Designing a minibinder for 4a-hydroxytetrahydrobiopterin dehydratase

The target is 4a-hydroxytetrahydrobiopterin dehydratase from Saccharomycetaceae.

Target sequence: MFNKIVKSEAERVSAADLQKALKQLKGWTHDNSRLVREVAFKDYQLTWAFLTQVAMRSHLWGHHPLITTSYTSVRLELQTHDLEMSPGVSNIDVKLAKQIEKYISQHQ

Starting binder: GEEFDFDDEEDEAAFRALFRQAMQAAPAMGPDATVRFEYIGDDDDDRNAMWRIYIENADGKTAEFLFTANGLYVQ

The predicted pose of the binder on its target:
Amino acid sequence: MFNKIVKSEAERVSAADLQKALKQLKGWTHDNSRLVREVAFKDYQLTWAFLTQVAMRSHLWGHHPLITTSYTSVRLELQTHDLEMSPGVSNIDVKLAKQIEKYISQHQ
Amino acid sequence: GEEFDFDDEEDEAAFRALFRQAMQAAPAMGPDATVRFEYIGDDDDDRNAMWRIYIENADGKTAEFLFTANGLYVQ
Repeated sequence: MFNKIVKSEAERVSAADLQKALKQLKGWTHDNSRLVREVAFKDYQLTWAFLTQVAMRSHLWGHHPLITTSYTSVRLELQTHDLEMSPGVSNIDVKLAKQIEKYISQHQ
Repeated sequence: GEEFDFDDEEDEAAFRALFRQAMQAAPAMGPDATVRFEYIGDDDDDRNAMWRIYIENADGKTAEFLFTANGLYVQ
């Protein structure tokens, strides 16, 4: 049910809707047409458990973040490439960011 | 919570094993190594799933792995 169908419904978020989303997504920023989250965890095992959850959700939804991690620090960048005109932030990116926040809270 | 909505638990296990291999490679590069996961496969076809995992340590030493549904490839 949640596989590649979600990607076919990607729509660029308006500037107003993006600002609403960022108010609800504390800790996320909009930079270079990406949603960005930087977070640190207590130890390496929690960090890897979190990364595993993100990877599995990304595979299920067919939508993958750029992940940069060093020890217990993680940086996530979300963007949709298949938008009209240019890559940018879509409703799918906002949806994935909300899910990632649930995972962050579970491992903090 | 912690629930996963995977349709095929064997495919999930394969992805966990691939990410575990990256976890095992990163400590060998040192505690300050940076690991970057980039998906470069086809988002619409899981058979063409491909992850580029790039590791760089503080000394500038690098390692790169390509993971697919069919296995690990080292470059």

Every structure and binding effect described here is computed, with none measured in a laboratory.

Q: How does a binder with M to A at position 23 and F to I at position 37 stack up against the starting design, our first reference?

A: Far ahead in predicted binding, so it becomes the reference. A23 still touches target W48 and adds a backbone hydrogen bond to target Y44. I37 keeps the packing on target W48 and I67 and the strand pairing with I67. Smaller side chains may let the binder settle closer, though neither substitution can be credited alone.

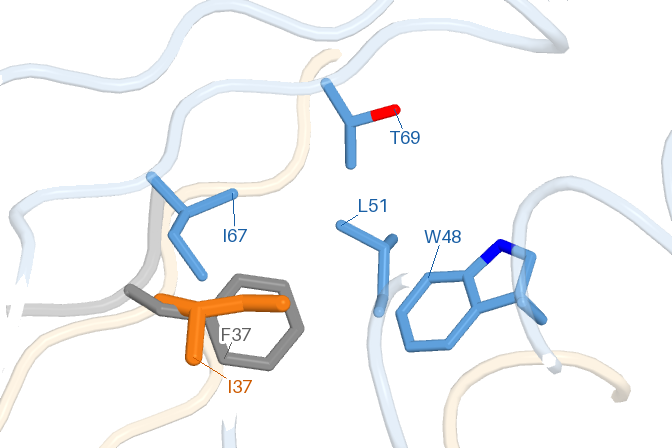
F to I at position 37 near target W48, L51, I67 and T69, with the old side chain gray, the new one orange and target residues blue. Here and below, any dashes link polar atoms that lie close in one sampled model; the text goes by what most predictions agree on, which may be fewer bonds.

Q: Would I to Y at position 37 disrupt binding?

A: Yes, predicted binding is badly disrupted. Y37 leaves target W48 for A55 and H64, hydrogen bonding to the latter. That bond apparently cannot make up for the lost hydrophobic fit.

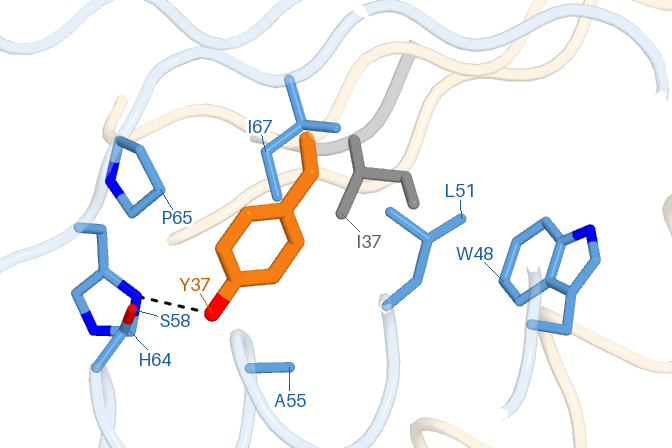
I to Y at position 37, with target W48, A55, H64 and I67.

Q: True or false: F to D at position 19 strengthens binding.

A: False; predicted binding gets far weaker, and the binder has no reliable placement. F19, on the first helix, rests against target W48, T52 and A55. A small, charged side chain probably suits this largely nonpolar patch poorly.

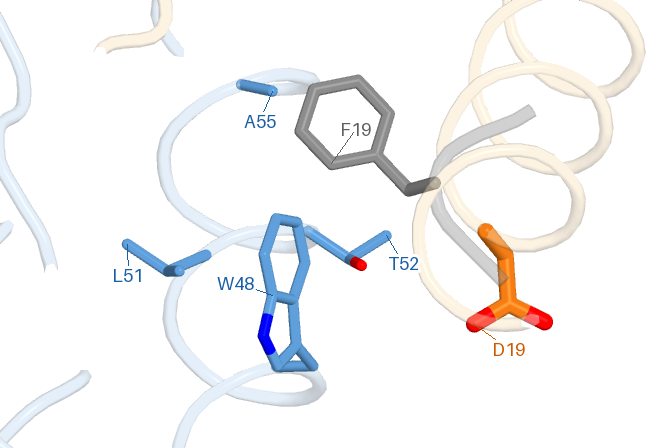
F to D at position 19, with target W48, L51, T52 and A55.

Q: I need a binder at least as good as the reference. Does F to Y at position 19 with A to R at position 33 clear that bar?

A: No, it is predicted to fall far short, again without a trustworthy pose. The hydroxyl may be unwelcome where F19 sits, or arginine may crowd the loop where A33's backbone bonds to target S70.

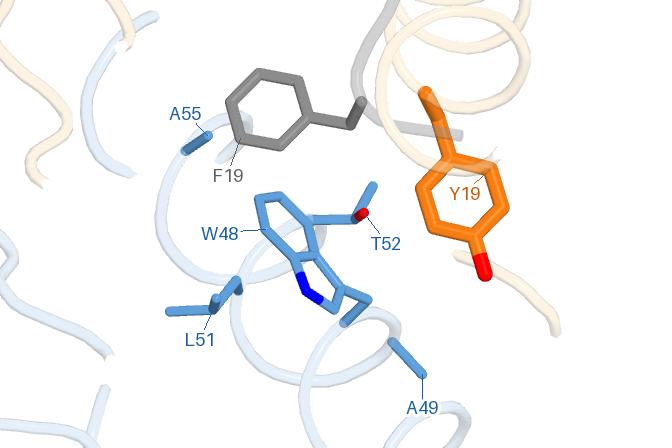
F to Y at position 19, with target W48, L51, T52 and A55.

Q: Is the variant with P to E at position 27 a poorer binder?

A: No, it is predicted to bind better and becomes the reference. E27 packs on target Y44 as proline did and adds a backbone hydrogen bond to it, while binder P31 reaches target Y71. Removing proline may let this part of the helix sit more comfortably.

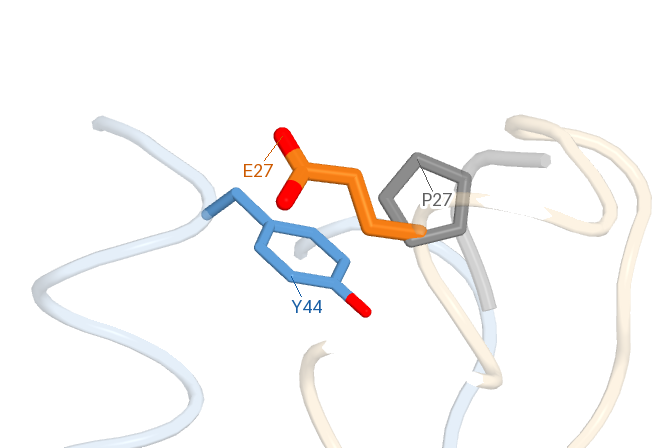
P to E at position 27, with target Y44.

Q: Does binding survive F to N at position 19 and T to S at position 34 intact?

A: No, it weakens greatly in the prediction. N19 hydrogen bonds to target T52 but no longer covers A55, while position 34 only grazes the target with either residue. Losing the phenyl ring is the likelier cause.

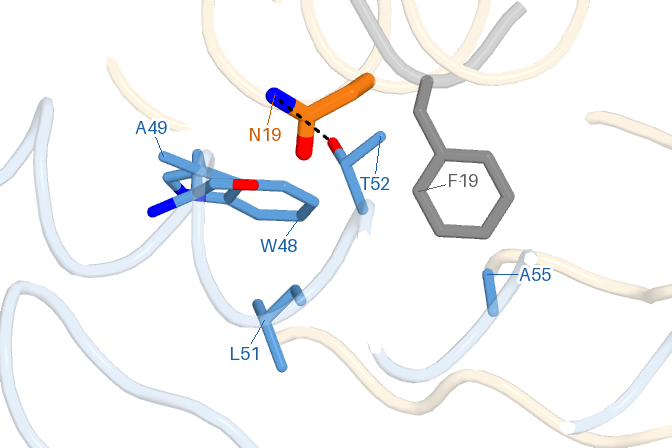
F to N at position 19, with target W48, T52 and A55.

Q: How does D to E at position 5 with I to F at position 37 stack up against the reference?

A: Behind it in predicted binding. F37 keeps the isoleucine's contacts and adds target L51, and position 5 stays peripheral. Binder F4, however, shifts off target Q53 and M56 toward W61. The contacts do not single out a cause.

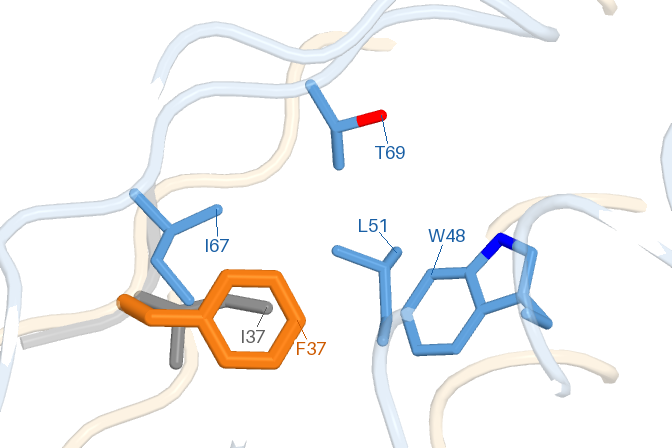
I to F at position 37, with target W48, L51, I67 and T69.

Q: Would D to W at position 43 disrupt binding?

A: No, predicted binding looks undisturbed, and the reference stays. D43 lies against target K7, whereas W43 only brushes K7 and G62. This loop position seems to contribute little.

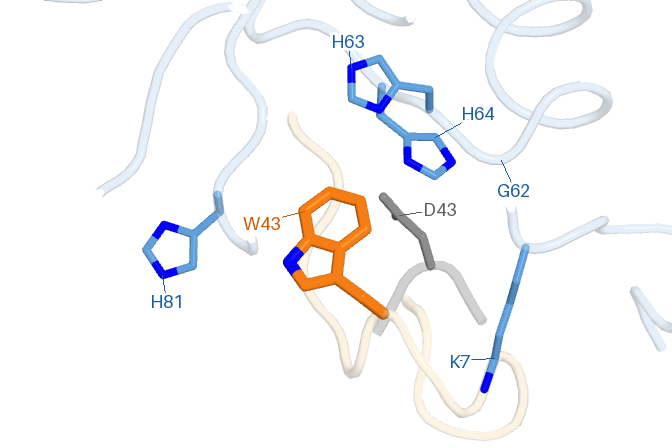
D to W at position 43, with target K7, G62 and H64.

Q: True or false: E to L at position 27 strengthens binding.

A: False; predicted binding is essentially unchanged, so E27 stays. Leucine keeps both the packing and the backbone bond with target Y44, suggesting that the earlier gain did not depend on glutamate's charge.

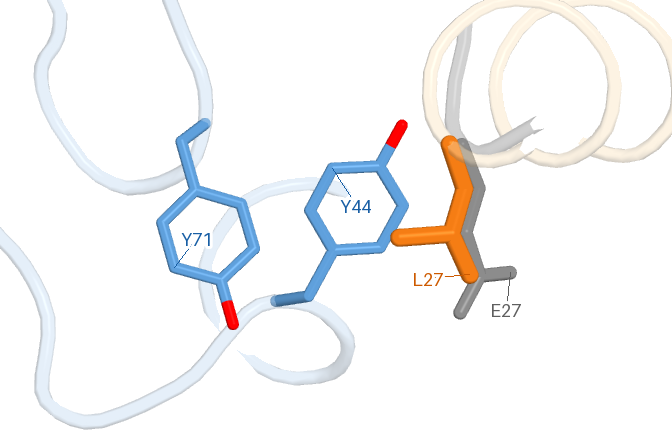
E to L at position 27, with target Y44 and Y71.

Q: I need to at least match the reference. Does F to I at position 4 with D to G at position 7 manage that?

A: Yes, it is predicted to match it, but does not replace it. I4 keeps target Q53 and M56 while giving up R57 and L60, and G7 loses only glancing contacts. The binder's N-terminal loop appears forgiving.

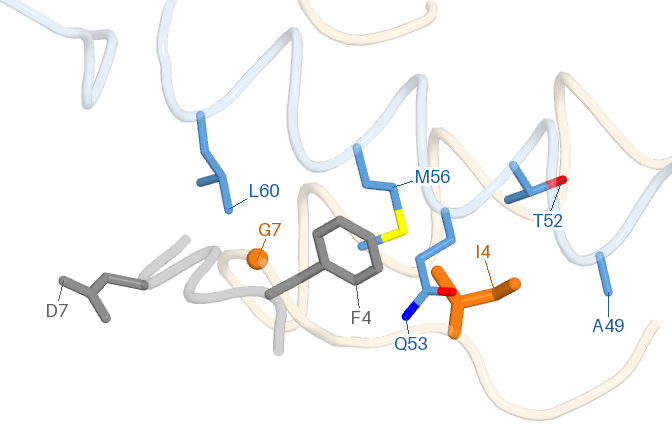
F to I at position 4 and D to G at position 7, with the old binder laid onto the new pose beside target Q53, M56 and L60.

Q: Is the variant with F to V at position 15 a poorer binder?

A: No, it is a better one by prediction and becomes the reference. V15 touches the same target residues, A55, M56 and H59, and binder F19 now reaches target L51 and I67. Less bulk here may let F19 sink deeper.

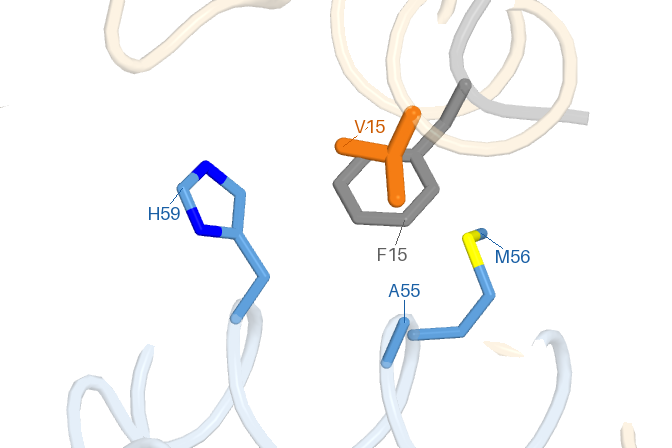
F to V at position 15, with target A55, M56 and H59.

Q: Does binding survive T to I at position 34 and Y to K at position 39 intact?

A: No, it is predicted to weaken. Position 34 remains marginal, but K39 touches only target H64, whereas Y39 also lay against H59. Binder W51 and A69 lose H59 too. The missing ring is the more plausible cause, though it is not tested alone here.

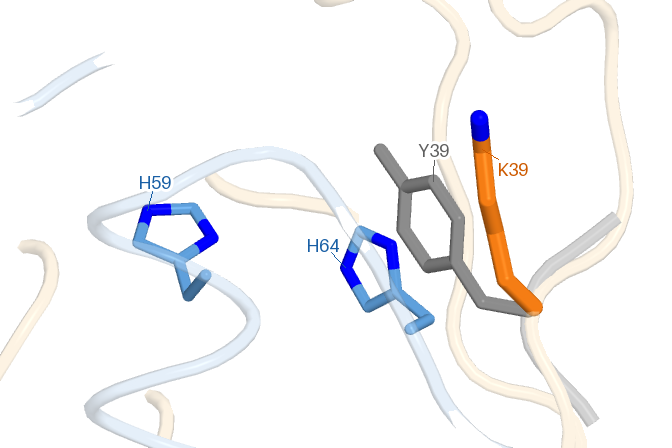
Y to K at position 39, with target H59 and H64.

Q: How does Y to P at position 39 stack up against the reference?

A: Behind it, according to the model. Like lysine, proline keeps target H64 and loses H59, and binder I37 also slips off target W48. Both results suggest that an aromatic ring spanning the histidines is useful.

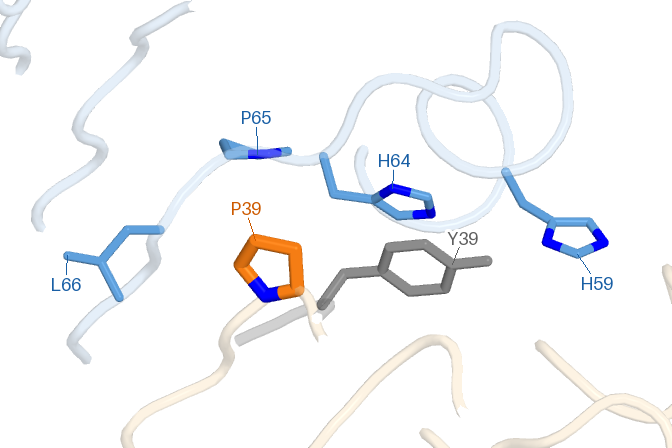
Y to P at position 39, with target H59, H64, P65 and L66.

Q: Would E to Y at position 27 with A to F at position 33 disrupt binding?

A: Yes, severely, in the prediction. Y27 keeps the contacts with target Y44, and F33 adds packing on Y44, S70 and Y71. Yet binder V15 loses target A55 and H59, and F19 loses I67. Added bulk at this edge may pry the central contacts loose, though either substitution could be responsible.

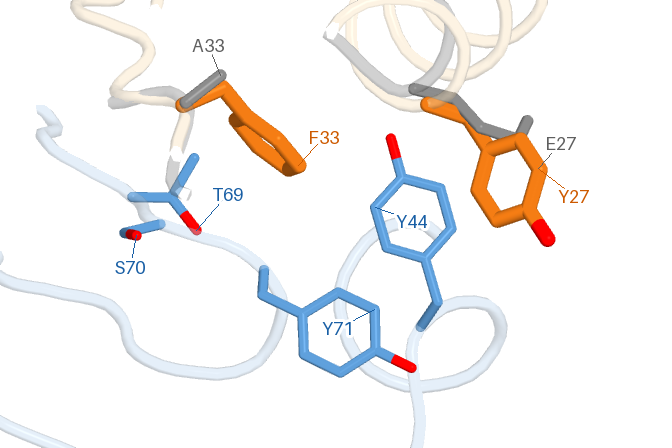
A to F at position 33 and E to Y at position 27, with target Y44, S70 and Y71.

Q: True or false: E to A at position 2 strengthens binding.

A: False; computed binding is about the same, and E2 stays. Its salt bridge to target R57 disappears at no evident cost, perhaps because exposed charges are well satisfied by water.

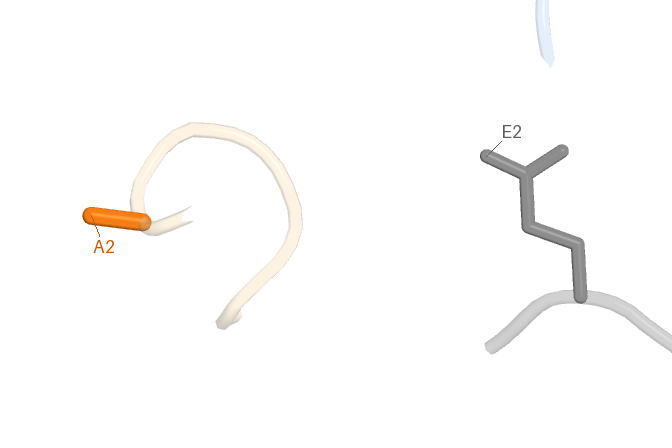
E to A at position 2, with the old binder laid onto the new pose and no target residue close enough to draw.

Q: I need a binder no worse than the reference. Does A to S at position 33 qualify?

A: Yes, it is predicted to draw level, leaving the reference in place. Serine preserves the backbone hydrogen bond to target S70 and is presumably small enough to disturb nothing.

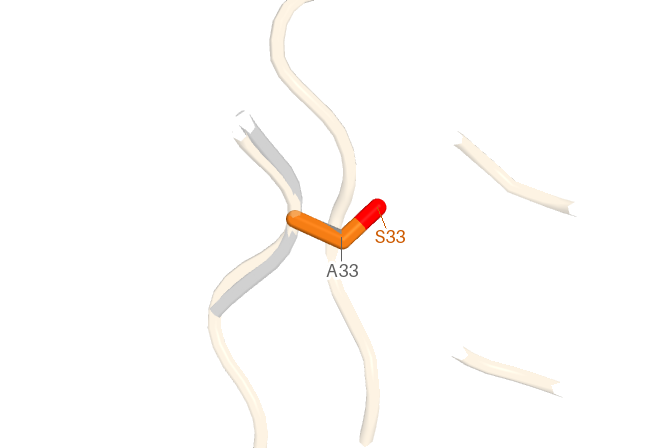
A to S at position 33, with no target residue close enough to draw.

Q: Is the variant with E to I at position 2 and I to M at position 37 a poorer binder?

A: Yes, it is predicted to be poorer. I2 trades the salt bridge for contact with target E9. M37 keeps target W48 and I67, but the pose shifts, taking binder F19 off I67 and Y39 off H59. Since the salt bridge seemed dispensable, flexible methionine is a suspect, although I2 could also drive the shift.

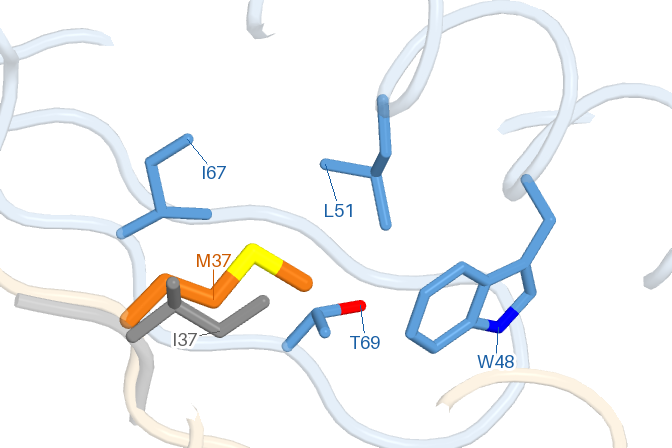
I to M at position 37, with target W48, L51, I67 and T69.

Q: Does binding survive I to Y at position 37 intact, now that the reference carries E27 and V15?

A: No, predicted binding again weakens sharply. Y37 abandons target W48 for A55 and H64, while binder F19, E38 and Y39 lose target I67, L66 and H59, respectively. The ring seems to unsettle the surrounding packing.

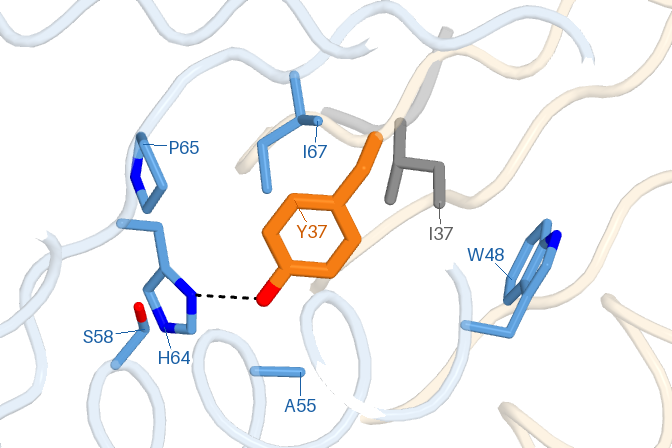
I to Y at position 37, with target W48, A55, H64 and I67.

The best design overall carries V15, A23, E27 and I37. It has a confidently modelled interface and is predicted to bind far better than the start.

Final binder: GEEFDFDDEEDEAAVRALFRQAAQAAEAMGPDATVRIEYIGDDDDDRNAMWRIYIENADGKTAEFLFTANGLYVQ

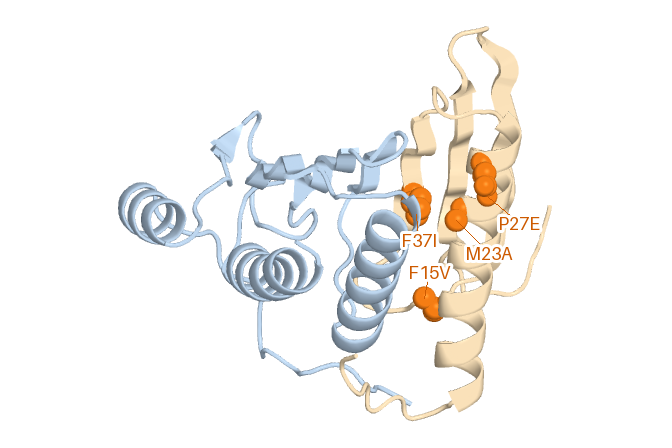
The final complex, with the target pale blue, the binder pale orange and side chains that differ from the start as orange spheres.

For this target, the predictions favor a snug hydrophobic center around its W48, L51, A55 and I67, beside a binder strand whose V35 and I37 pair with target T69 and I67. On the binder, they favor phenylalanine at 19, compact branched side chains at 15 and 37, and tyrosine at 39 against target H59 and H64. Near target Y44 and S70, backbone hydrogen bonds appear to matter, with alanine at 23, glutamate or leucine at 27, and alanine or serine at 33.

The predictions argue against polar replacements at 19, tyrosine at 37, proline at 27 and loss of the ring at 39. Bulky residues at 33, and phenylalanine or methionine at 37, also look risky, though they fared worse only alongside other substitutions. Binder positions 2, 4, 7 and 43 tolerate some change but show no predicted gain.